Shaping a nanobody against an I36 peptidase inhibitor

The target was a protein of peptidase inhibitor family I36 from Actinomycetes, possibly a single domain of it. Its site combined strands and loops from both ends of the chain and the middle, with several exposed aromatic side chains.

Target sequence: MAATLAFAATPALASSGVKVSGWYDSCNGSSSPGCLYYSPNGTGGIYVSNKYISNLSGEEFVYGAGDGLPVRNNAASIGNNTTNCGSTTWVNINAGGDWNWTPSGRGGNLTSPGLRNNEASFDPKASCS

The binder was a 117-residue nanobody, numbered sequentially rather than by an antibody scheme.

Starting design: QVQLQESGGGLVQPGGSLRLSCAASGFTLSKELMRWYRQAPGEEREFVAFITAEDGITNYADSVKGRFTISRDNGKNTLYLQMNSLKPEDTAVYFCVALGYSGTESWGQGTQVTVSS

Backbone model:
Amino acid sequence: MAATLAFAATPALASSGVKVSGWYDSCNGSSSPGCLYYSPNGTGGIYVSNKYISNLSGEEFVYGAGDGLPVRNNAASIGNNTTNCGSTTWVNINAGGDWNWTPSGRGGNLTSPGLRNNEASFDPKASCS
Amino acid sequence: QVQLQESGGGLVQPGGSLRLSCAASGFTLSKELMRWYRQAPGEEREFVAFITAEDGITNYADSVKGRFTISRDNGKNTLYLQMNSLKPEDTAVYFCVALGYSGTESWGQGTQVTVSS
Repeated sequence: MAATLAFAATPALASSGVKVSGWYDSCNGSSSPGCLYYSPNGTGGIYVSNKYISNLSGEEFVYGAGDGLPVRNNAASIGNNTTNCGSTTWVNINAGGDWNWTPSGRGGNLTSPGLRNNEASFDPKASCS
Repeated sequence: QVQLQESGGGLVQPGGSLRLSCAASGFTLSKELMRWYRQAPGEEREFVAFITAEDGITNYADSVKGRFTISRDNGKNTLYLQMNSLKPEDTAVYFCVALGYSGTESWGQGTQVTVSS
């Protein structure tokens, strides 16, 4: 009967992705703002993107280990070649599920349980300053 | 500090329309992935729609596709959810959510939408 706001006092619940940062990265000199690598430490085959990718299963690594393999669930590291954006991958397509973020200009290994080889969507410019 | 304030909720009859607003301060809304979620009493939060930061790509839950439209007005730093053809199943508290530069989601306080005859 009464329209109580059962969650009227619900605070802004902050949740955060896993920070991924380990080195300075330029996506192998690409002009693209972001990249995913097949191997750890920014090595192996590379996938680059200038845009949000809702489903990485349609994308492939090139130029190294893993060449021609789908990016979905096969990325070991990430690079952020922007000056002002955080890059993010999600474990589900369509920006769903657990996520990570990588600061601008940095790269890092996707080593946390549930992150390595478990990425399905990607936005190299998910949040910009 | 990042703040999100939803408004525009209310009581509406089935088949009616409402437009929700989410006013943002402390950040530029068009530079962050923005989402609408909803939560009915006793249920888990349910994804409704998102719009990506730079590319402006939208996506919707199947239950609202074709009836709801997410949009933003960068001049007003405000996110919108236009809800048409409302059904009793749409009754919930609606939240806007921002994915911040540090990878942290920020949630608004929510606005109640009630669809009832």

At the outset, the binder's CDR1 loop lay along the target's tail, A126 to S129. CDR2 gathered around target Y52 and N94, while CDR3 ran past the tail, target W99 and W101, and the stretch from S15 to G17. All structures and binding outcomes here came from computation, not from measurement.

The first candidate was E32R+Y101F. Think of it as a large upgrade to predicted binding. In CDR1, E32 had only grazed the target, whereas R32 lay against target S127 and hydrogen-bonded to it. In CDR3, F101 gave up the tyrosine's hydrogen bond to target S104 but kept the backbone bond to S127, and extended its contact from C85 to N84, C128 and S129. A nonpolar ring plausibly suited those cysteines, though either substitution could have driven the gain. The pair became the running best.

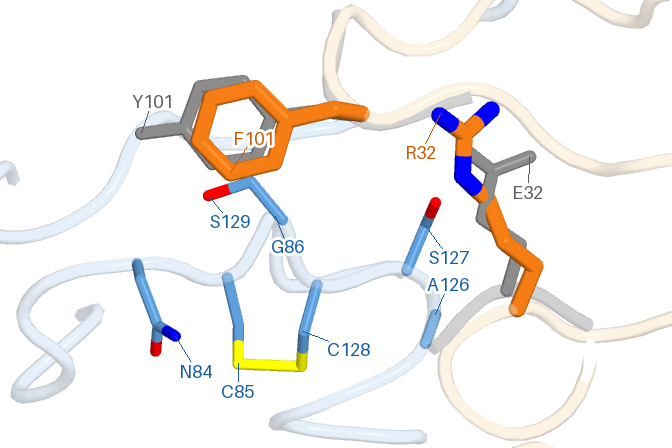
E32R+Y101F near target N84, C85 and A126 to S129, with old side chains gray, new ones orange and target residues blue. These views use one predicted model apiece and draw its polar contacts as dashes; only those that persist from model to model count as bonds in the text.

When T52R was introduced, the predicted verdict was severe impairment. The binder's T52, in CDR2, had rested against the target's Y52, and with arginine there the complex could not be modelled reliably. A long, charged side chain may have been too much for a spot that held a compact threonine.

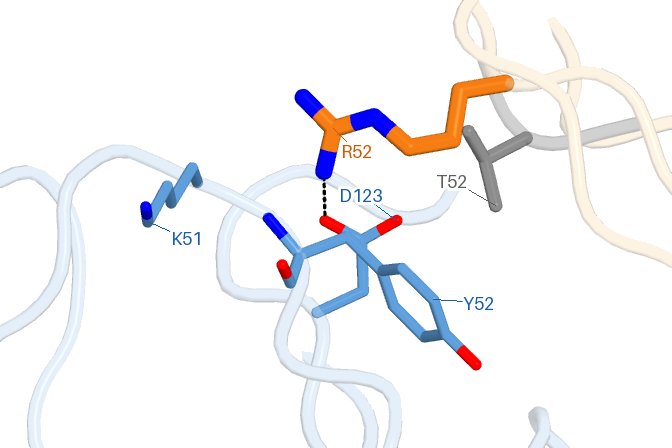
T52R beside target K51, Y52 and D123.

Once D55P+S102G was made, the modelled interaction was badly undermined. D55 in CDR2 had touched target K51 and hydrogen-bonded to the backbone of Y52, while S102 in CDR3 had lain against target W101 and bonded to it through the backbone. No dependable binding geometry emerged. Proline restricts a backbone and glycine loosens it, so either could have disturbed its loop.

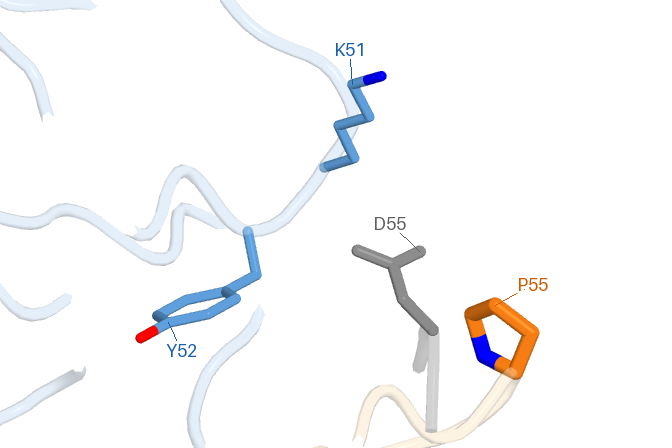
D55P beside target K51 and Y52.

G103F amounted to a downgrade in predicted binding. This CDR3 glycine had made backbone hydrogen bonds to target G17 and W99. Phenylalanine replaced them with contacts to target G17, K19, W99 and W101, and the binder's nearby E105 lost its hold on target S15 and W99. The ring seemed to make room for itself at its neighbor's expense.

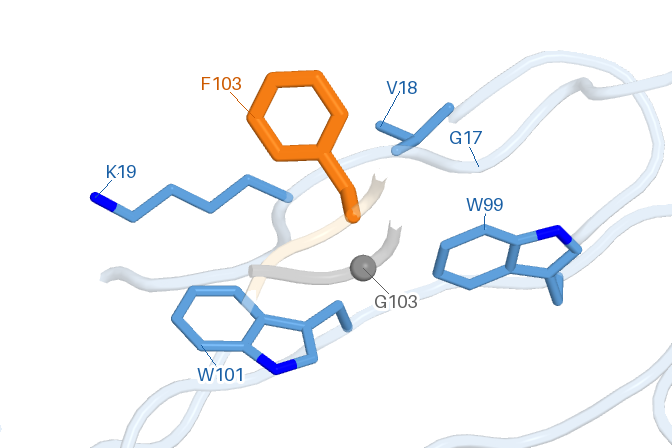
G103F among target G17, V18, K19, W99 and W101.

With F50P+L99N, the computed verdict was heavy impairment. The binder's F50, at the edge of CDR2, had covered target Y52, N94 and A95, and its L99 in CDR3 had nestled against target W99, A126 and S127. The new complex had no trustworthy arrangement. Both substitutions removed sizeable hydrophobic side chains from beside aromatic rings, a likely cost that could not be apportioned between them.

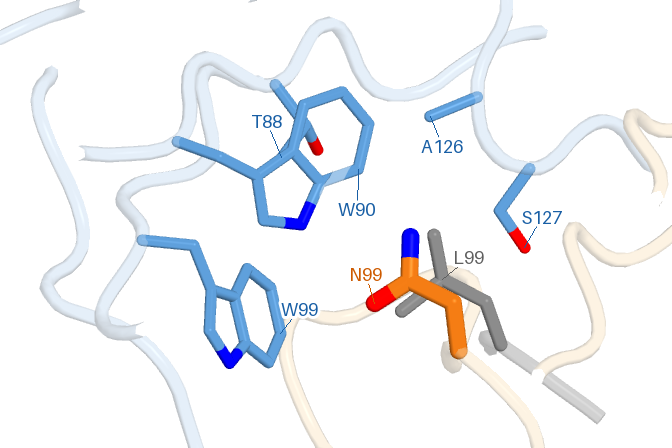
L99N among target T88, W90, W99, A126 and S127.

After F101M, the predicted interaction was strengthened. Methionine retained the phenylalanine's contacts with target N84, C85, C128 and S129 and its backbone bond to S127, and now also pressed against S127, although the binder's L99 slipped off target A126. A flexible, nonpolar chain probably followed this cysteine-bearing surface better than a rigid ring. M101 joined R32 in the running best.

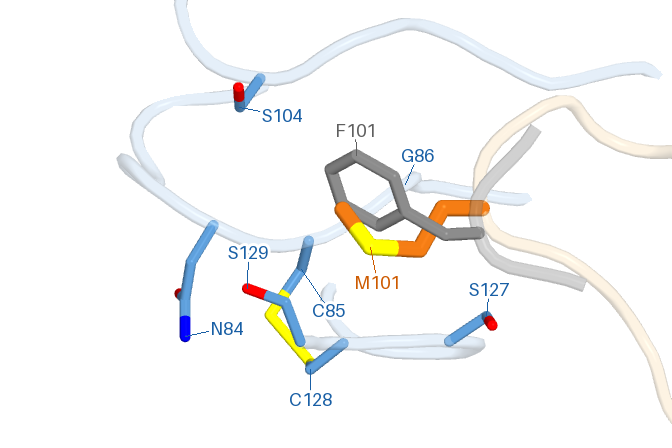
F101M near target N84, C85, S104 and S127 to S129.

Think of T52L+G103L as a step down in expected binding. The binder's L52 still touched target Y52, while L103 traded the glycine's hydrogen bonds for contact with target G17, V18, K19 and W99. The whole binder shifted, drawing its F50 and I57 off target Y52 and its M101 off C85. New CDR3 contacts with target A126 and S127 apparently did not compensate.

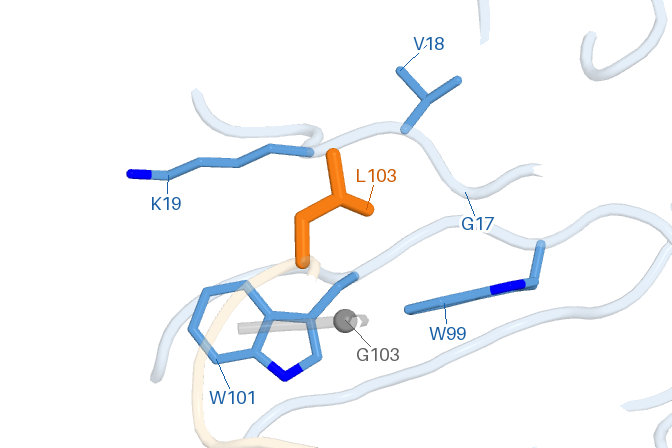
G103L among target G17, V18, K19, W99 and W101.

When T52S went in, the verdict for modelled binding was impairment. Serine still met target Y52, so the contacts alone did not explain the drop. It keeps threonine's hydroxyl but lacks the methyl group, which may have provided a snugger fit against the ring.

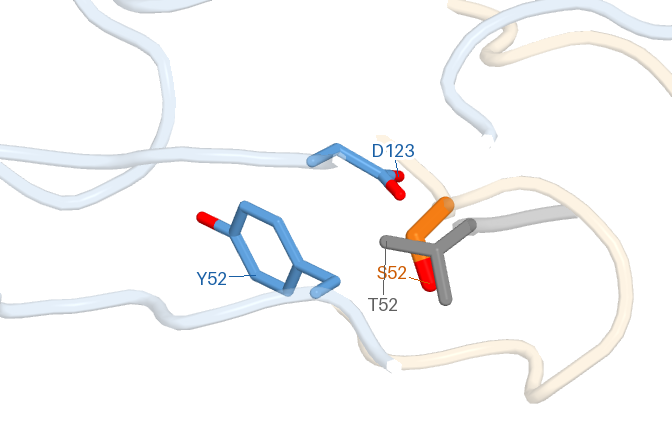
T52S beside target Y52 and D123.

Once T52K+M101W was made, the predicted interaction was severely weakened, and the binder could not be placed with any certainty. Lysine, like arginine earlier, put a long cation where threonine had met target Y52. Tryptophan put a broad, rigid ring where methionine had fitted between target C85 and the tail. Either might have crowded the interface.

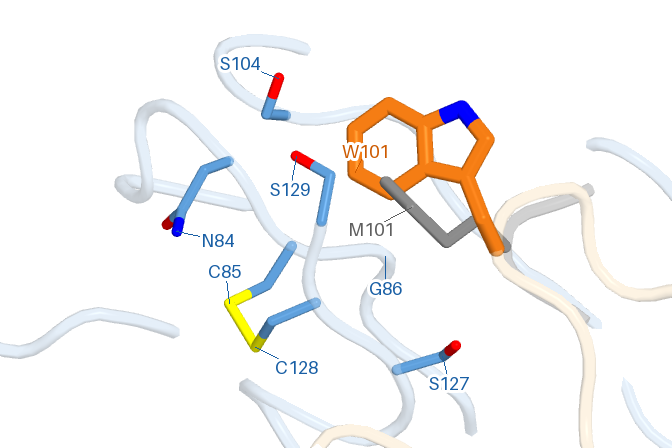
M101W near target N84, C85, S104 and S127 to S129.

G103I came out as a neutral substitution for predicted binding. Isoleucine lost the glycine's hydrogen bonds and leaned on target G17, V18 and K19. The binder's M101 lost several contacts, but its L99 regained target A126 and its G100 formed a backbone bond to S127. The exchanges appeared to cancel, suggesting that the glycine's bonds were replaceable. The running best kept G103.

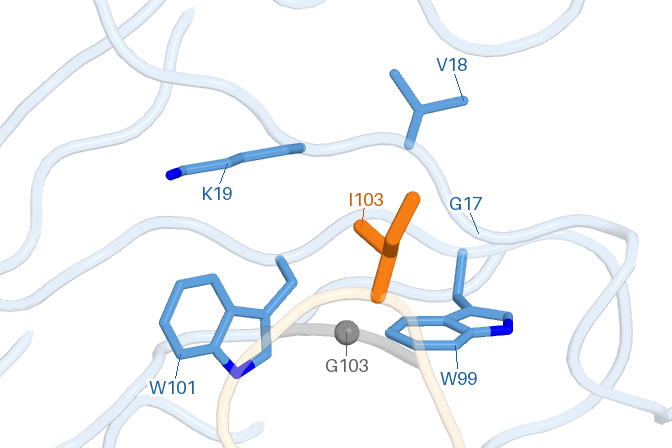
G103I among target G17, V18, K19, W99 and W101.

Introducing F50W+T52F brought a steep predicted impairment. The binder's F50 and T52 had both rested on target Y52, with F50 also reaching N94 and A95, and their replacements yielded no credible complex. Enlarging two neighboring side chains against the same tyrosine probably overfilled the space, though either change might have been enough.

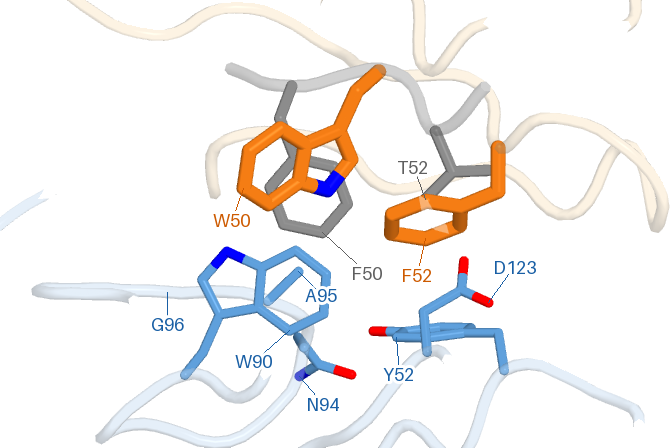
F50W+T52F among target Y52, W90, N94, A95 and D123.

With G100E+G103L in place, the modelled interaction was undermined. In CDR3, E100 made a backbone hydrogen bond to target S127, which the glycine had only brushed. L103 reached target G17, V18 and K19, again without the glycine's bonds, while the binder's S102 let go of target W101 and its E105 left W99. Both candidates containing L103 had fallen back, but neither tested it alone.

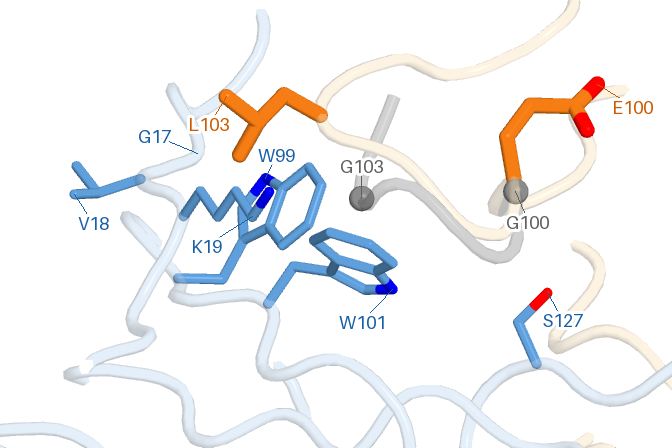
G100E+G103L near target G17, V18, K19, W99, W101 and S127.

Think of M101H+S102L as a downgrade to computed binding. Histidine stayed against the target's tail and kept the backbone bond to S127, but no longer reached N84 or C85. L102 scarcely met target W101, where serine had both rested and hydrogen-bonded, and the binder's G103 lost its bond to target W99. Although L99 gained contact with the tail, the middle of CDR3 seemed to have loosened, and either substitution could have been responsible.

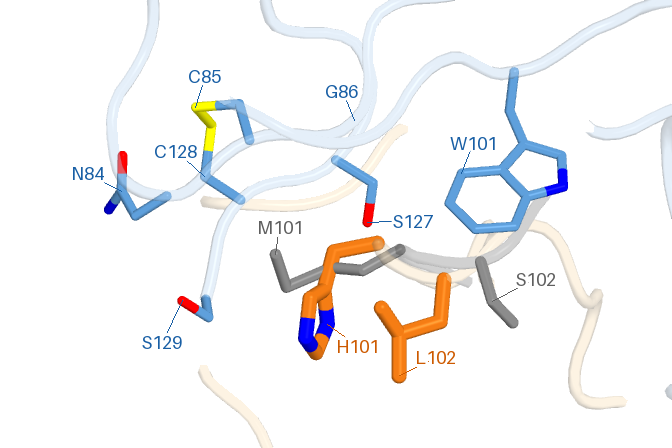
M101H+S102L near target N84, C85, W101 and S127 to S129.

When K31F+R35L was introduced, the predicted verdict was severe impairment. In CDR1, K31 had lain along target C128 and S129 and hydrogen-bonded to the backbone of each, while R35 had bonded to the backbone of target A95. The altered binder had no reliable placement. Two positively charged hydrogen-bond donors had become nonpolar side chains, which probably suited those polar backbone groups poorly.

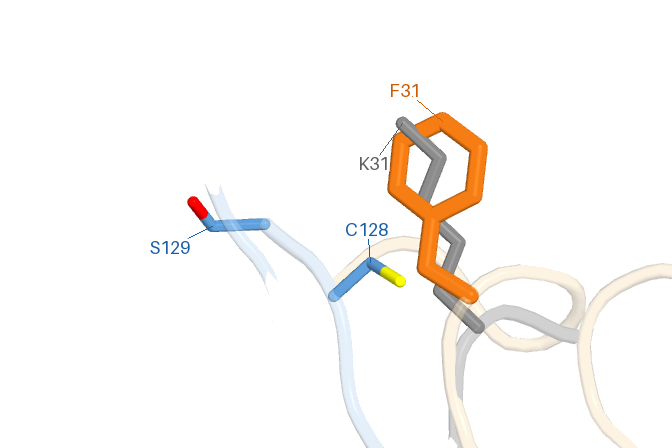
K31F beside target C128 and S129.

Once S102D+T104I was made, the expected interaction was strengthened. In CDR3, aspartate preserved the serine's contact and backbone bond with target W101. T104 had only skimmed target S15 and S16, whereas I104 settled against S16, and the binder's R32 eased away from target S127. The larger isoleucine may have filled a gap, but an effect of the aspartate's charge could not be excluded. Both substitutions entered the running best.

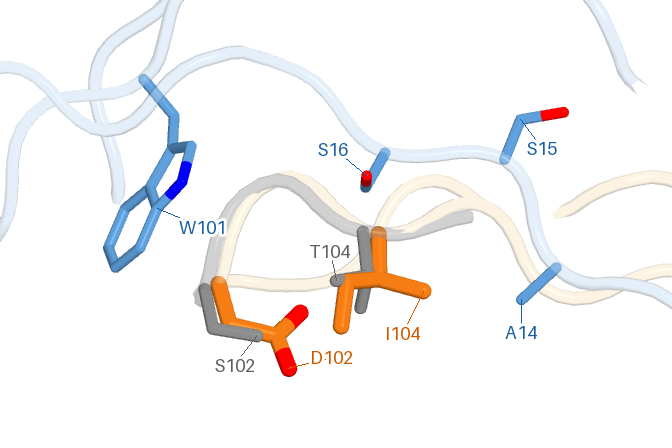
S102D+T104I near target A14, S15, S16 and W101.

R35Q+N59Y amounted to a large downgrade in predicted binding. The binder's Q35 made no lasting contact with the target, perhaps being too short to reach A95 as arginine had. In CDR2, Y59 touched target N94 just as asparagine had. The binder's R32 re-engaged target S127, but its D55 and G103 lost their hydrogen bonds to target Y52 and W99. Both candidates that removed R35 had fared badly, which hinted at an anchoring role without isolating it.

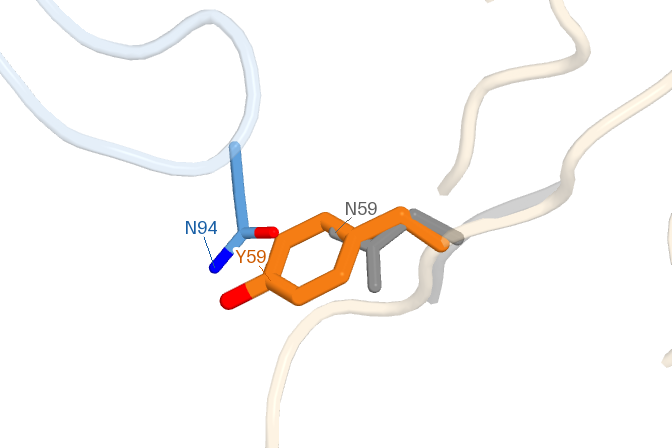
N59Y beside target N94.

The best design overall carried E32R+Y101M+S102D+T104I. It was predicted to bind far better than the starting design, and its interface was modelled with confidence.

Final design: QVQLQESGGGLVQPGGSLRLSCAASGFTLSKRLMRWYRQAPGEEREFVAFITAEDGITNYADSVKGRFTISRDNGKNTLYLQMNSLKPEDTAVYFCVALGMDGIESWGQGTQVTVSS

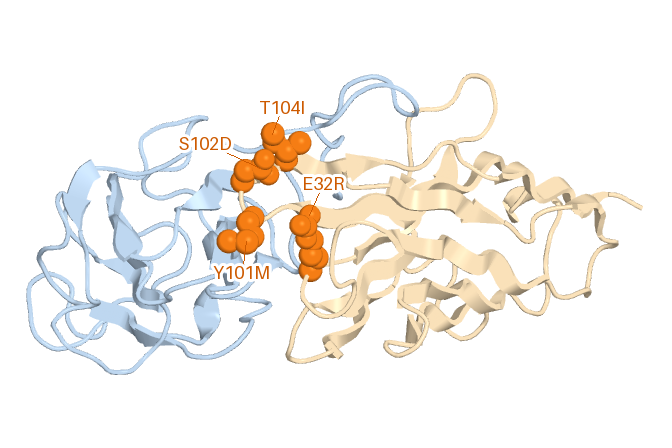
The whole final complex, with the target pale blue, the binder pale orange and the side chains that differ from the start as orange spheres.

For this target, the predictions favored a binder that gripped the tail from two loops. In CDR1, K31 and L33 made backbone bonds to target C128 and A126. In CDR3, position 101 did best with a flexible, nonpolar methionine spanning target C85 and the tail, with L99 resting on target W99. R32, D102 and I104 all arrived in favorable pairs, so their individual worth remained open.

Around target Y52 and A95, the predictions favored the original binder residues: an aromatic F50, a compact, branched T52, and the hydrogen-bonding D55 and R35. At position 103 they favored glycine and tolerated isoleucine. They argued against phenylalanine at 103 and against either arginine or serine at 52. On the weaker evidence of paired substitutions, they also discouraged other bulky residues at 52, leucine at 103, tryptophan or histidine at 101, prolines in CDR2, and replacing K31, R35 or L99.